# Reading the interface of a minibinder for a universal stress protein

The target is the universal stress protein from Tissierellia bacterium.

Target sequence: MKKLLVPVDGSECSWKAVKTARLFAEAVPAEITVVYVIPDLSMYHAYGRDHTYEKNLYDASRYRAQGILDEAQKLFSDYDAGNVHYITKSGEPAAAIVECAKDNEMDTIVIGSRGMGRMARLLIGSVSSKVVSHAPCSVMVVR

Starting binder: MSKEELEELYRKYEPLMTPEDKKIVRAIIDFIKLVLDGEIEVTGDALEEVKEVLEAYMKYLKKKQ

Predicted complex (target, then binder):
Amino acid sequence: MKKLLVPVDGSECSWKAVKTARLFAEAVPAEITVVYVIPDLSMYHAYGRDHTYEKNLYDASRYRAQGILDEAQKLFSDYDAGNVHYITKSGEPAAAIVECAKDNEMDTIVIGSRGMGRMARLLIGSVSSKVVSHAPCSVMVVR
Amino acid sequence: MSKEELEELYRKYEPLMTPEDKKIVRAIIDFIKLVLDGEIEVTGDALEEVKEVLEAYMKYLKKKQ
Repeated sequence: MKKLLVPVDGSECSWKAVKTARLFAEAVPAEITVVYVIPDLSMYHAYGRDHTYEKNLYDASRYRAQGILDEAQKLFSDYDAGNVHYITKSGEPAAAIVECAKDNEMDTIVIGSRGMGRMARLLIGSVSSKVVSHAPCSVMVVR
Repeated sequence: MSKEELEELYRKYEPLMTPEDKKIVRAIIDFIKLVLDGEIEVTGDALEEVKEVLEAYMKYLKKKQ
């Protein structure tokens, strides 16, 4: 049983990556783990000590993450629920993805070539480029 | 193998396939077509694994003839 890690960020490329992972899992028996990385918010600690501001930012981040994972779940609505899992991580996206793949012994990372708001002329975004460079396993880059 | 050759292969063996066989072989062919089109770039051995599954399915289907 292959273990696939699929980072998502709500972009069209990340949804293409989910669909690609599902297609691969239909060809080769696999489990799919969808991961959303919550950006590191630690720099806002240094800016202010306002407890309310920090809480509001954390809550908004949680709602964003849940919304993205809910959209991913819709793409698996007719899929065996025992073979797909949804998680969040915090930190710098590329590092969090690579660490997640190591910690969970993933066989393949399936990642979109670009993320949210990327210029169309860029062939590959910085997150996916770093993941390809540092991954402990195979990577599928989905355009 | 070209995308057209993959589809010809599907049509050739389709009469021998169960519904489950069709689902798996369609997934294999569609994945390979995405790689041929450049929609997916793969590092490591994931493409070889899909090719191995295709070869195993071709052997299986030939025995059904």

Every structure and binding outcome described here comes from computation, and none was measured in an experiment.

## The binder's third helix

The first trial made the mutation E49D in the binder's third helix, where E49 formed a salt bridge with the target's K2. Predicted affinity stayed about the same. D49 kept the salt bridge, and the binder's I40 picked up a contact with target M140. Aspartate is one carbon shorter than glutamate, but a flexible lysine can probably reach either. The starting design remained the template, the best design so far and the one on which the next mutation was made.

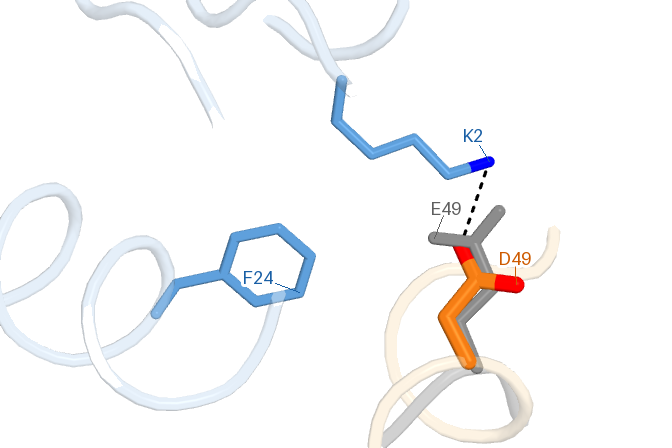
E49D beside target K2 and F24, with the old side chain in gray, the new one in orange and the target's residues in blue. These views use one predicted model apiece and draw its polar contacts as dashes; a bond that most other predictions lack is treated as absent in the text.

Trial 2 tried D45V in the same helix, where the backbone of D45 made a hydrogen bond to target S138. Relative to the template, predicted binding deteriorated sharply. The variant could not be placed on the target with confidence, leaving no contacts to inspect. Acidic residues often stabilize the beginning of a helix, while valine branches close to the backbone and fits helices less well, so the mutation may have disturbed the local shape. It was dropped.

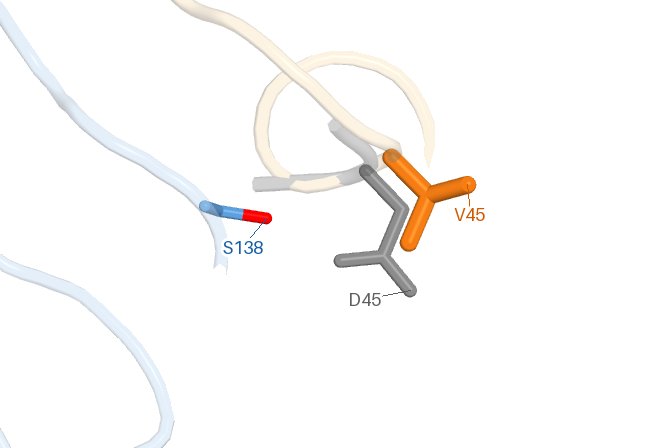
D45V and target S138.

Trial 3 returned to the binder's salt bridge with target K2, this time with E49F. The variant was predicted to hold the target far more loosely than the template did, and it had no reliable bound structure. Phenylalanine removed the charge and added a large, rigid ring. This trial alone could not say which mattered more, and E49 stayed.

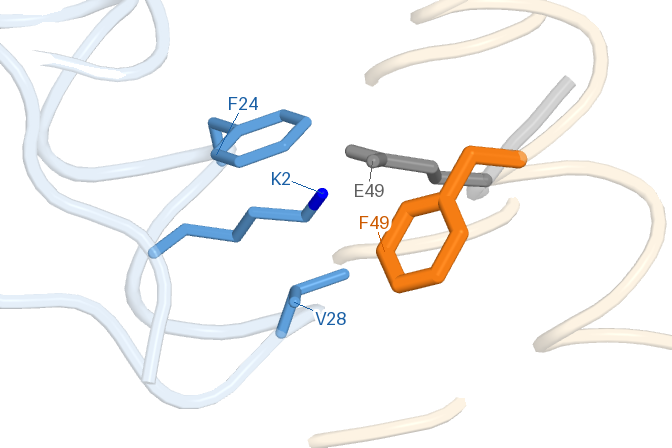
E49F with target K2, F24 and V28.

## The second helix and the loop beyond it

Trial 4 introduced D30G in the binder's second helix, where D30 rested against L23 on a target helix. By the prediction, the variant should bind less tightly than the template. G30 only grazed L23. Glycine has no side chain to cover a neighbor and also tends to loosen helices, so either effect could have contributed. The template kept D30.

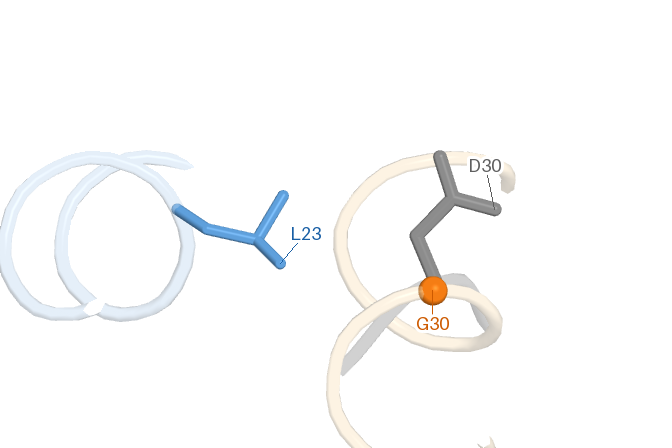
D30G next to target L23.

In trial 5, E39W changed a binder loop residue whose backbone was hydrogen bonded to the backbone of target R143. The computed effect on binding was unfavorable, and the position of the binder became uncertain. Tryptophan can in principle make the same backbone bond, but its bulky ring system may have been hard to accommodate in this loop. The mutation was set aside.

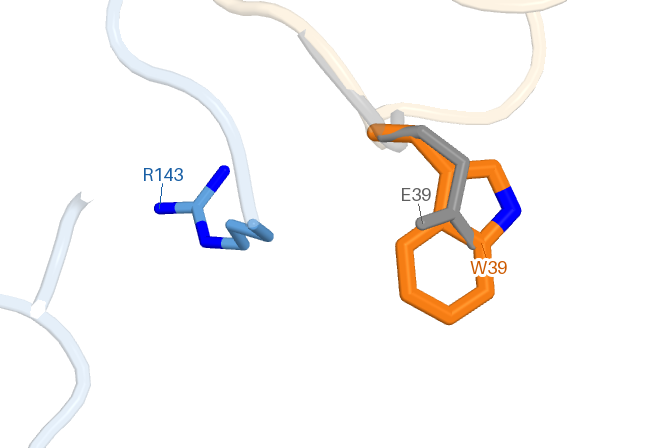
E39W and target R143.

## Around the target's F24 and S138

Trial 6 made A46P near the beginning of the binder's third helix. The small A46 side chain only brushed target F24, S138 and M140. Predicted affinity rose by a large margin. P46 sat snugly against those same residues, which lie where a target helix meets a target strand. The ring probably filled space that alanine had left open. Proline usually disrupts the middle of a helix, but it is well tolerated in the first turn, where its nitrogen need not donate a helical hydrogen bond. This variant became the template.

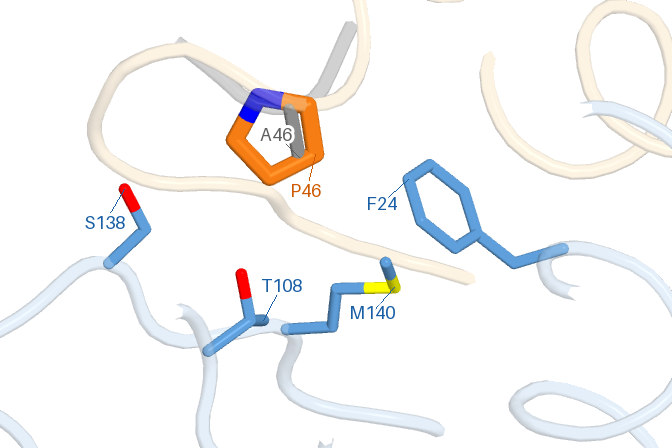
A46P among target F24, T108, S138 and M140.

Trial 7 combined F31E and D45L. In the binder's second helix, F31 lay against target L23, F24 and M140, while D45 now made only faint contact with target S138. Compared with the template, modelled binding fell steeply, and no trustworthy arrangement of the complex emerged. Pushing a charged glutamate into a hydrophobic patch in place of an aromatic ring is a likely cause. However, valine had already fared badly at position 45, and leucine might have too, so the loss could not be assigned to either mutation. Neither was kept.

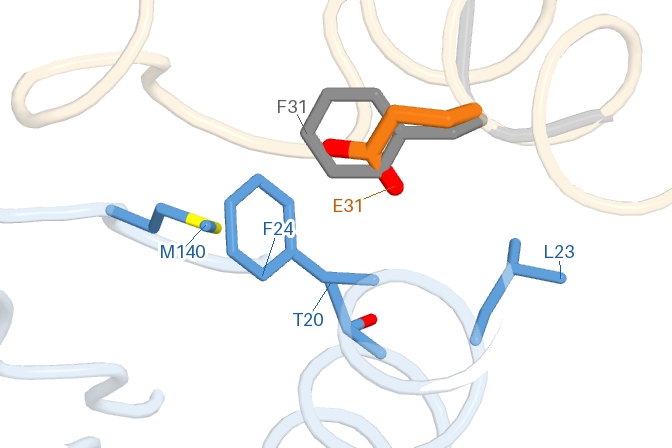
F31E with target T20, L23, F24 and M140, the variant laid onto the earlier design's pose.

Trial 8 paired D45E with E49I. In the template, D45 was just within reach of target S138, and E49 leaned on target K2 and formed its salt bridge. After these mutations, the binder was predicted to grip the target more tightly. E45 restored the backbone hydrogen bond to S138, and I49 gave up K2 to settle against target V28.

The salt bridge was therefore dispensable in this setting. One reading of position 49 is that it accepts either an acid facing K2 or a moderate hydrophobic group facing V28, while phenylalanine is too bulky, although that was tested on an earlier template. Neither mutation was tried alone, so the credit belonged to the pair, and both were carried forward.

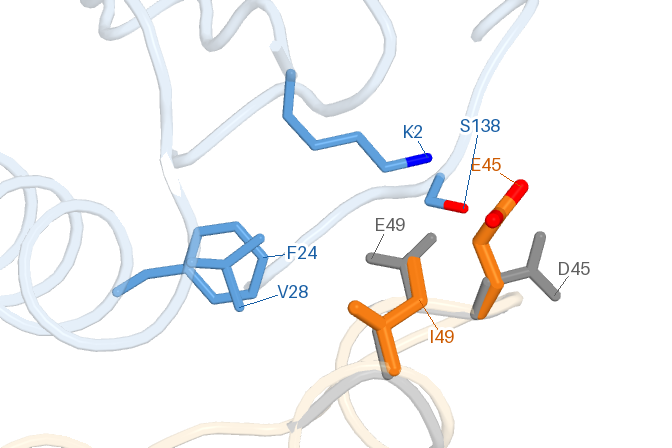
E49I and D45E with target K2, F24, V28 and S138.

## Across the helical face and the strand

Trial 9 brought together I28F and E41D. I28, in the binder's second helix, touched the target's A27. E41, in the binder's strand, shared a backbone hydrogen bond with target V141 and a salt bridge with target R143. The prediction was that this variant should bind far less tightly than the template, and its placement on the target was unresolved. The larger ring might have crowded target A27, or the shorter acid might have strained the link to R143. The trial could not separate these possibilities, and the template was unchanged.

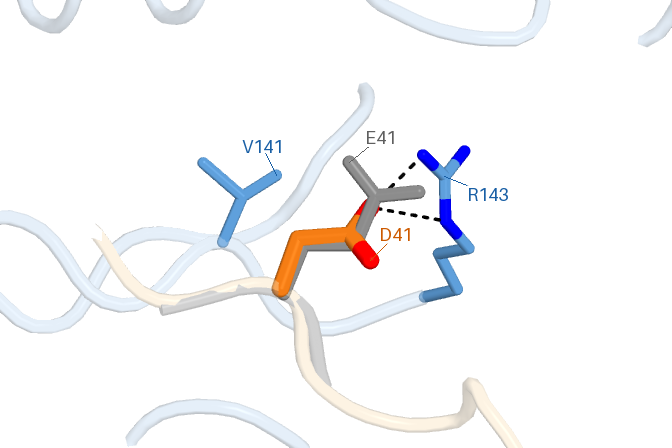
E41D with target V141 and R143.

Trial 10 tested D30N, at the binder position lying against target L23. The predicted effect was strongly unfavorable. Yet N30 still lay against L23, so the contacts did not explain the loss. Asparagine is nearly the same size as aspartate but neutral, and since glycine also lacked the charge, the acid itself may matter here. D30 was retained.

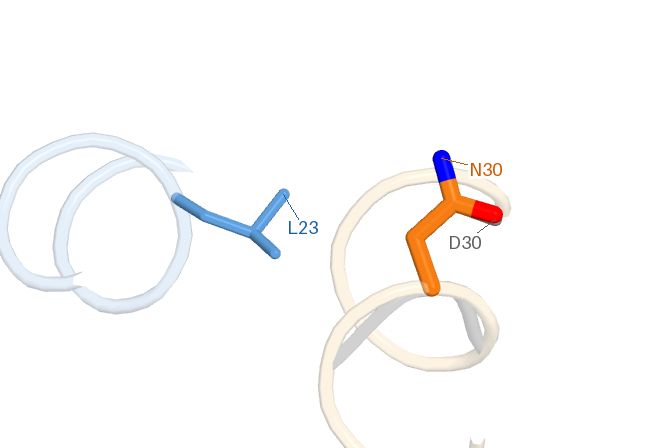
D30N beside target L23.

Trial 11 made the reversion P46A, replacing the binder proline that nestled against target F24, S138 and M140. Predicted affinity dropped a long way. A46 once again only skimmed those residues. This mirrored trial 6 and suggested that E45 and I49 could not make up for an underfilled site at position 46. The proline stayed.

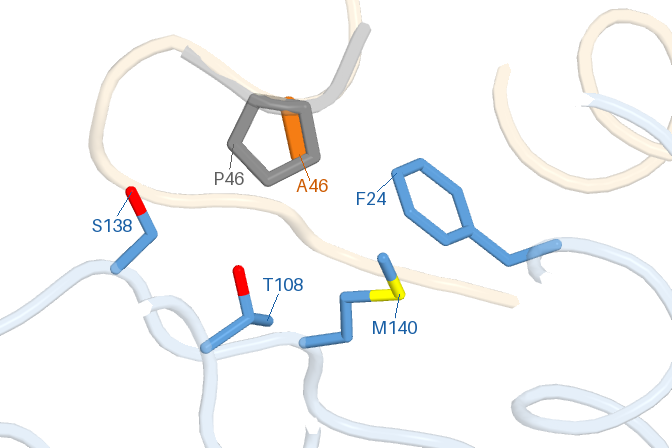
P46A among target F24, T108, S138 and M140.

Trial 12 applied I28A to the binder side chain that met the target's A27. Relative to the template, predicted binding improved. The new A28 scarcely reached target A27, so added contact was not the explanation. Alanine favors helices, and trimming this side chain may also have let the surfaces sit together more comfortably. That would fit the poor showing of the variant containing I28F, though it carried another mutation too. The A28 design became the template.

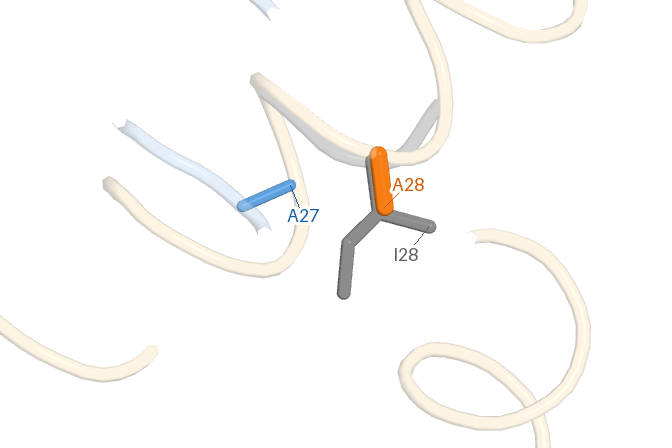
I28A facing target A27.

Trial 13 put P46N into the binder, at the site bordered by target F24, S138 and M140. In the model, the variant held on about as tightly as the template. N46 stayed against F24 and M140 and formed hydrogen bonds to target K2 and T108. Meanwhile, the binder's T43 lost its hydrogen bonds to target S138 and V139, so the new polar contacts may have been offset by those losses. Proline was evidently not the only workable residue, and what it shared with asparagine was more reach than alanine. With no clear gain, P46 remained.

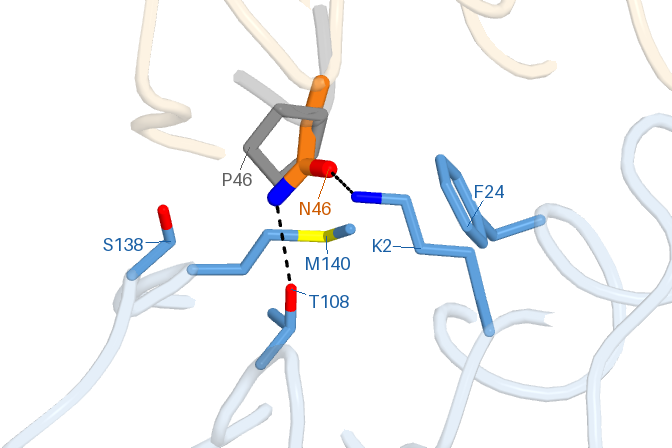
P46N with target K2, F24, T108, S138 and M140.

## Along the target's strand edge

Trial 14 made E41D on its own, at the binder residue that bonded to the backbone of target V141 and paired with the charge of target R143. The variant was expected to bind about as well as the template. D41 preserved both interactions, so the shorter acid apparently reached far enough. This pointed to I28F as the likelier source of the loss in trial 9, with the caveat that the template had since changed at position 28. E41 was kept.

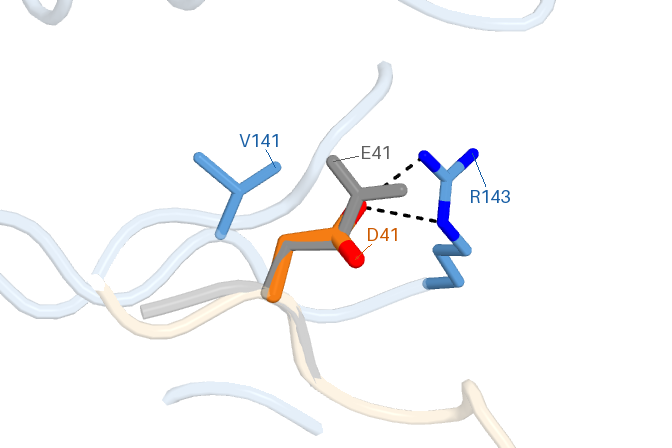
E41D alongside target V141 and R143.

Trial 15 tried E39Q at the binder loop position whose backbone bonded to that of target R143. The mutation had essentially no predicted effect. Q39 made the same backbone hydrogen bond, which suggested that the negative charge was unnecessary. Glutamine is close to glutamate in size and flexibility, which may be why it was tolerated where tryptophan was not. The template kept E39.

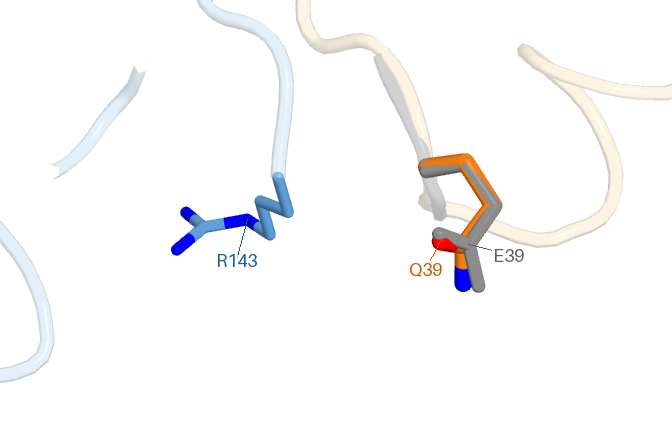
E39Q beside target R143.

Trial 16 made I40L in the binder's strand, where I40 rested on target T20. Predicted affinity was about level with the template's. L40 kept the contact with T20 and also reached target M140 and V142. A longer list of neighbors did not mean a better outcome, perhaps because leucine merely redistributed the same hydrophobic volume. The mutation was not adopted.

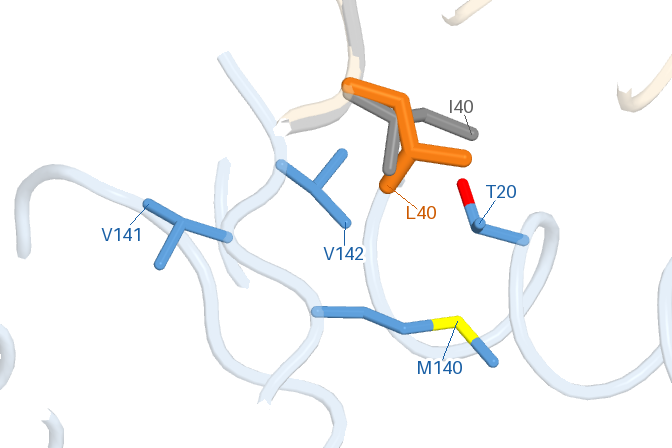
I40L with target T20, M140, V141 and V142.

## The assembled interface

The best design overall came from trial 12 and carried I28A, D45E, A46P and E49I. Its interface was modelled with confidence, and its predicted binding was far better than that of the starting design.

Final binder: MSKEELEELYRKYEPLMTPEDKKIVRAAIDFIKLVLDGEIEVTGEPLEIVKEVLEAYMKYLKKKQ

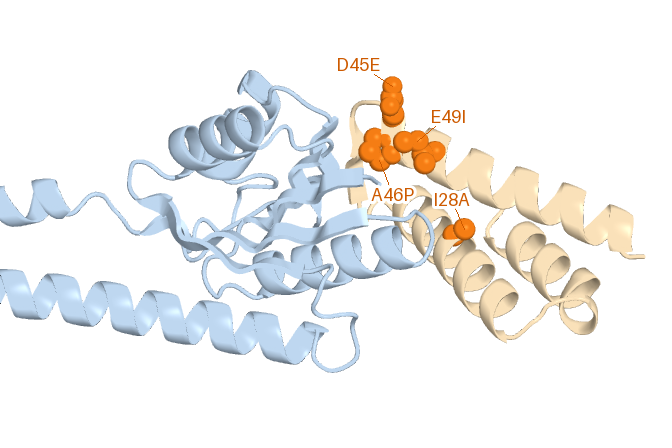
The whole final complex, with the target in pale blue, the binder in pale orange and the side chains that differ from the start as orange spheres.

## What this target wants from a binder

The predictions favor a binder that lays a short strand along the target's own and covers the neighboring hydrophobic face. In the best design, the backbones of binder E39, E41 and T43 bonded to those of target R143, V141 and V139. Position 41 accepted either acid opposite R143, position 39 glutamate or glutamine, and position 40 isoleucine or leucine against target T20.

On the hydrophobic face, binder F31 covered target L23, F24 and M140, with V42 on M140 and V50 on F24, while binder A27 met target E26 and A27. These contacts persisted from the start, although none was tested in isolation. The clearest predicted gain came from filling position 46 with proline, and asparagine did about as well through different contacts. The models also favor aspartate at 30, a small alanine at 28, and glutamate at 45 together with isoleucine at 49, facing target S138 and V28 respectively.

The predictions argue against alanine at 46, glycine or asparagine at 30, valine at 45, and large aromatic rings at 39 and 49. Phenylalanine at 28, glutamate at 31 and leucine at 45 are also best treated with caution, though each appeared only alongside another mutation.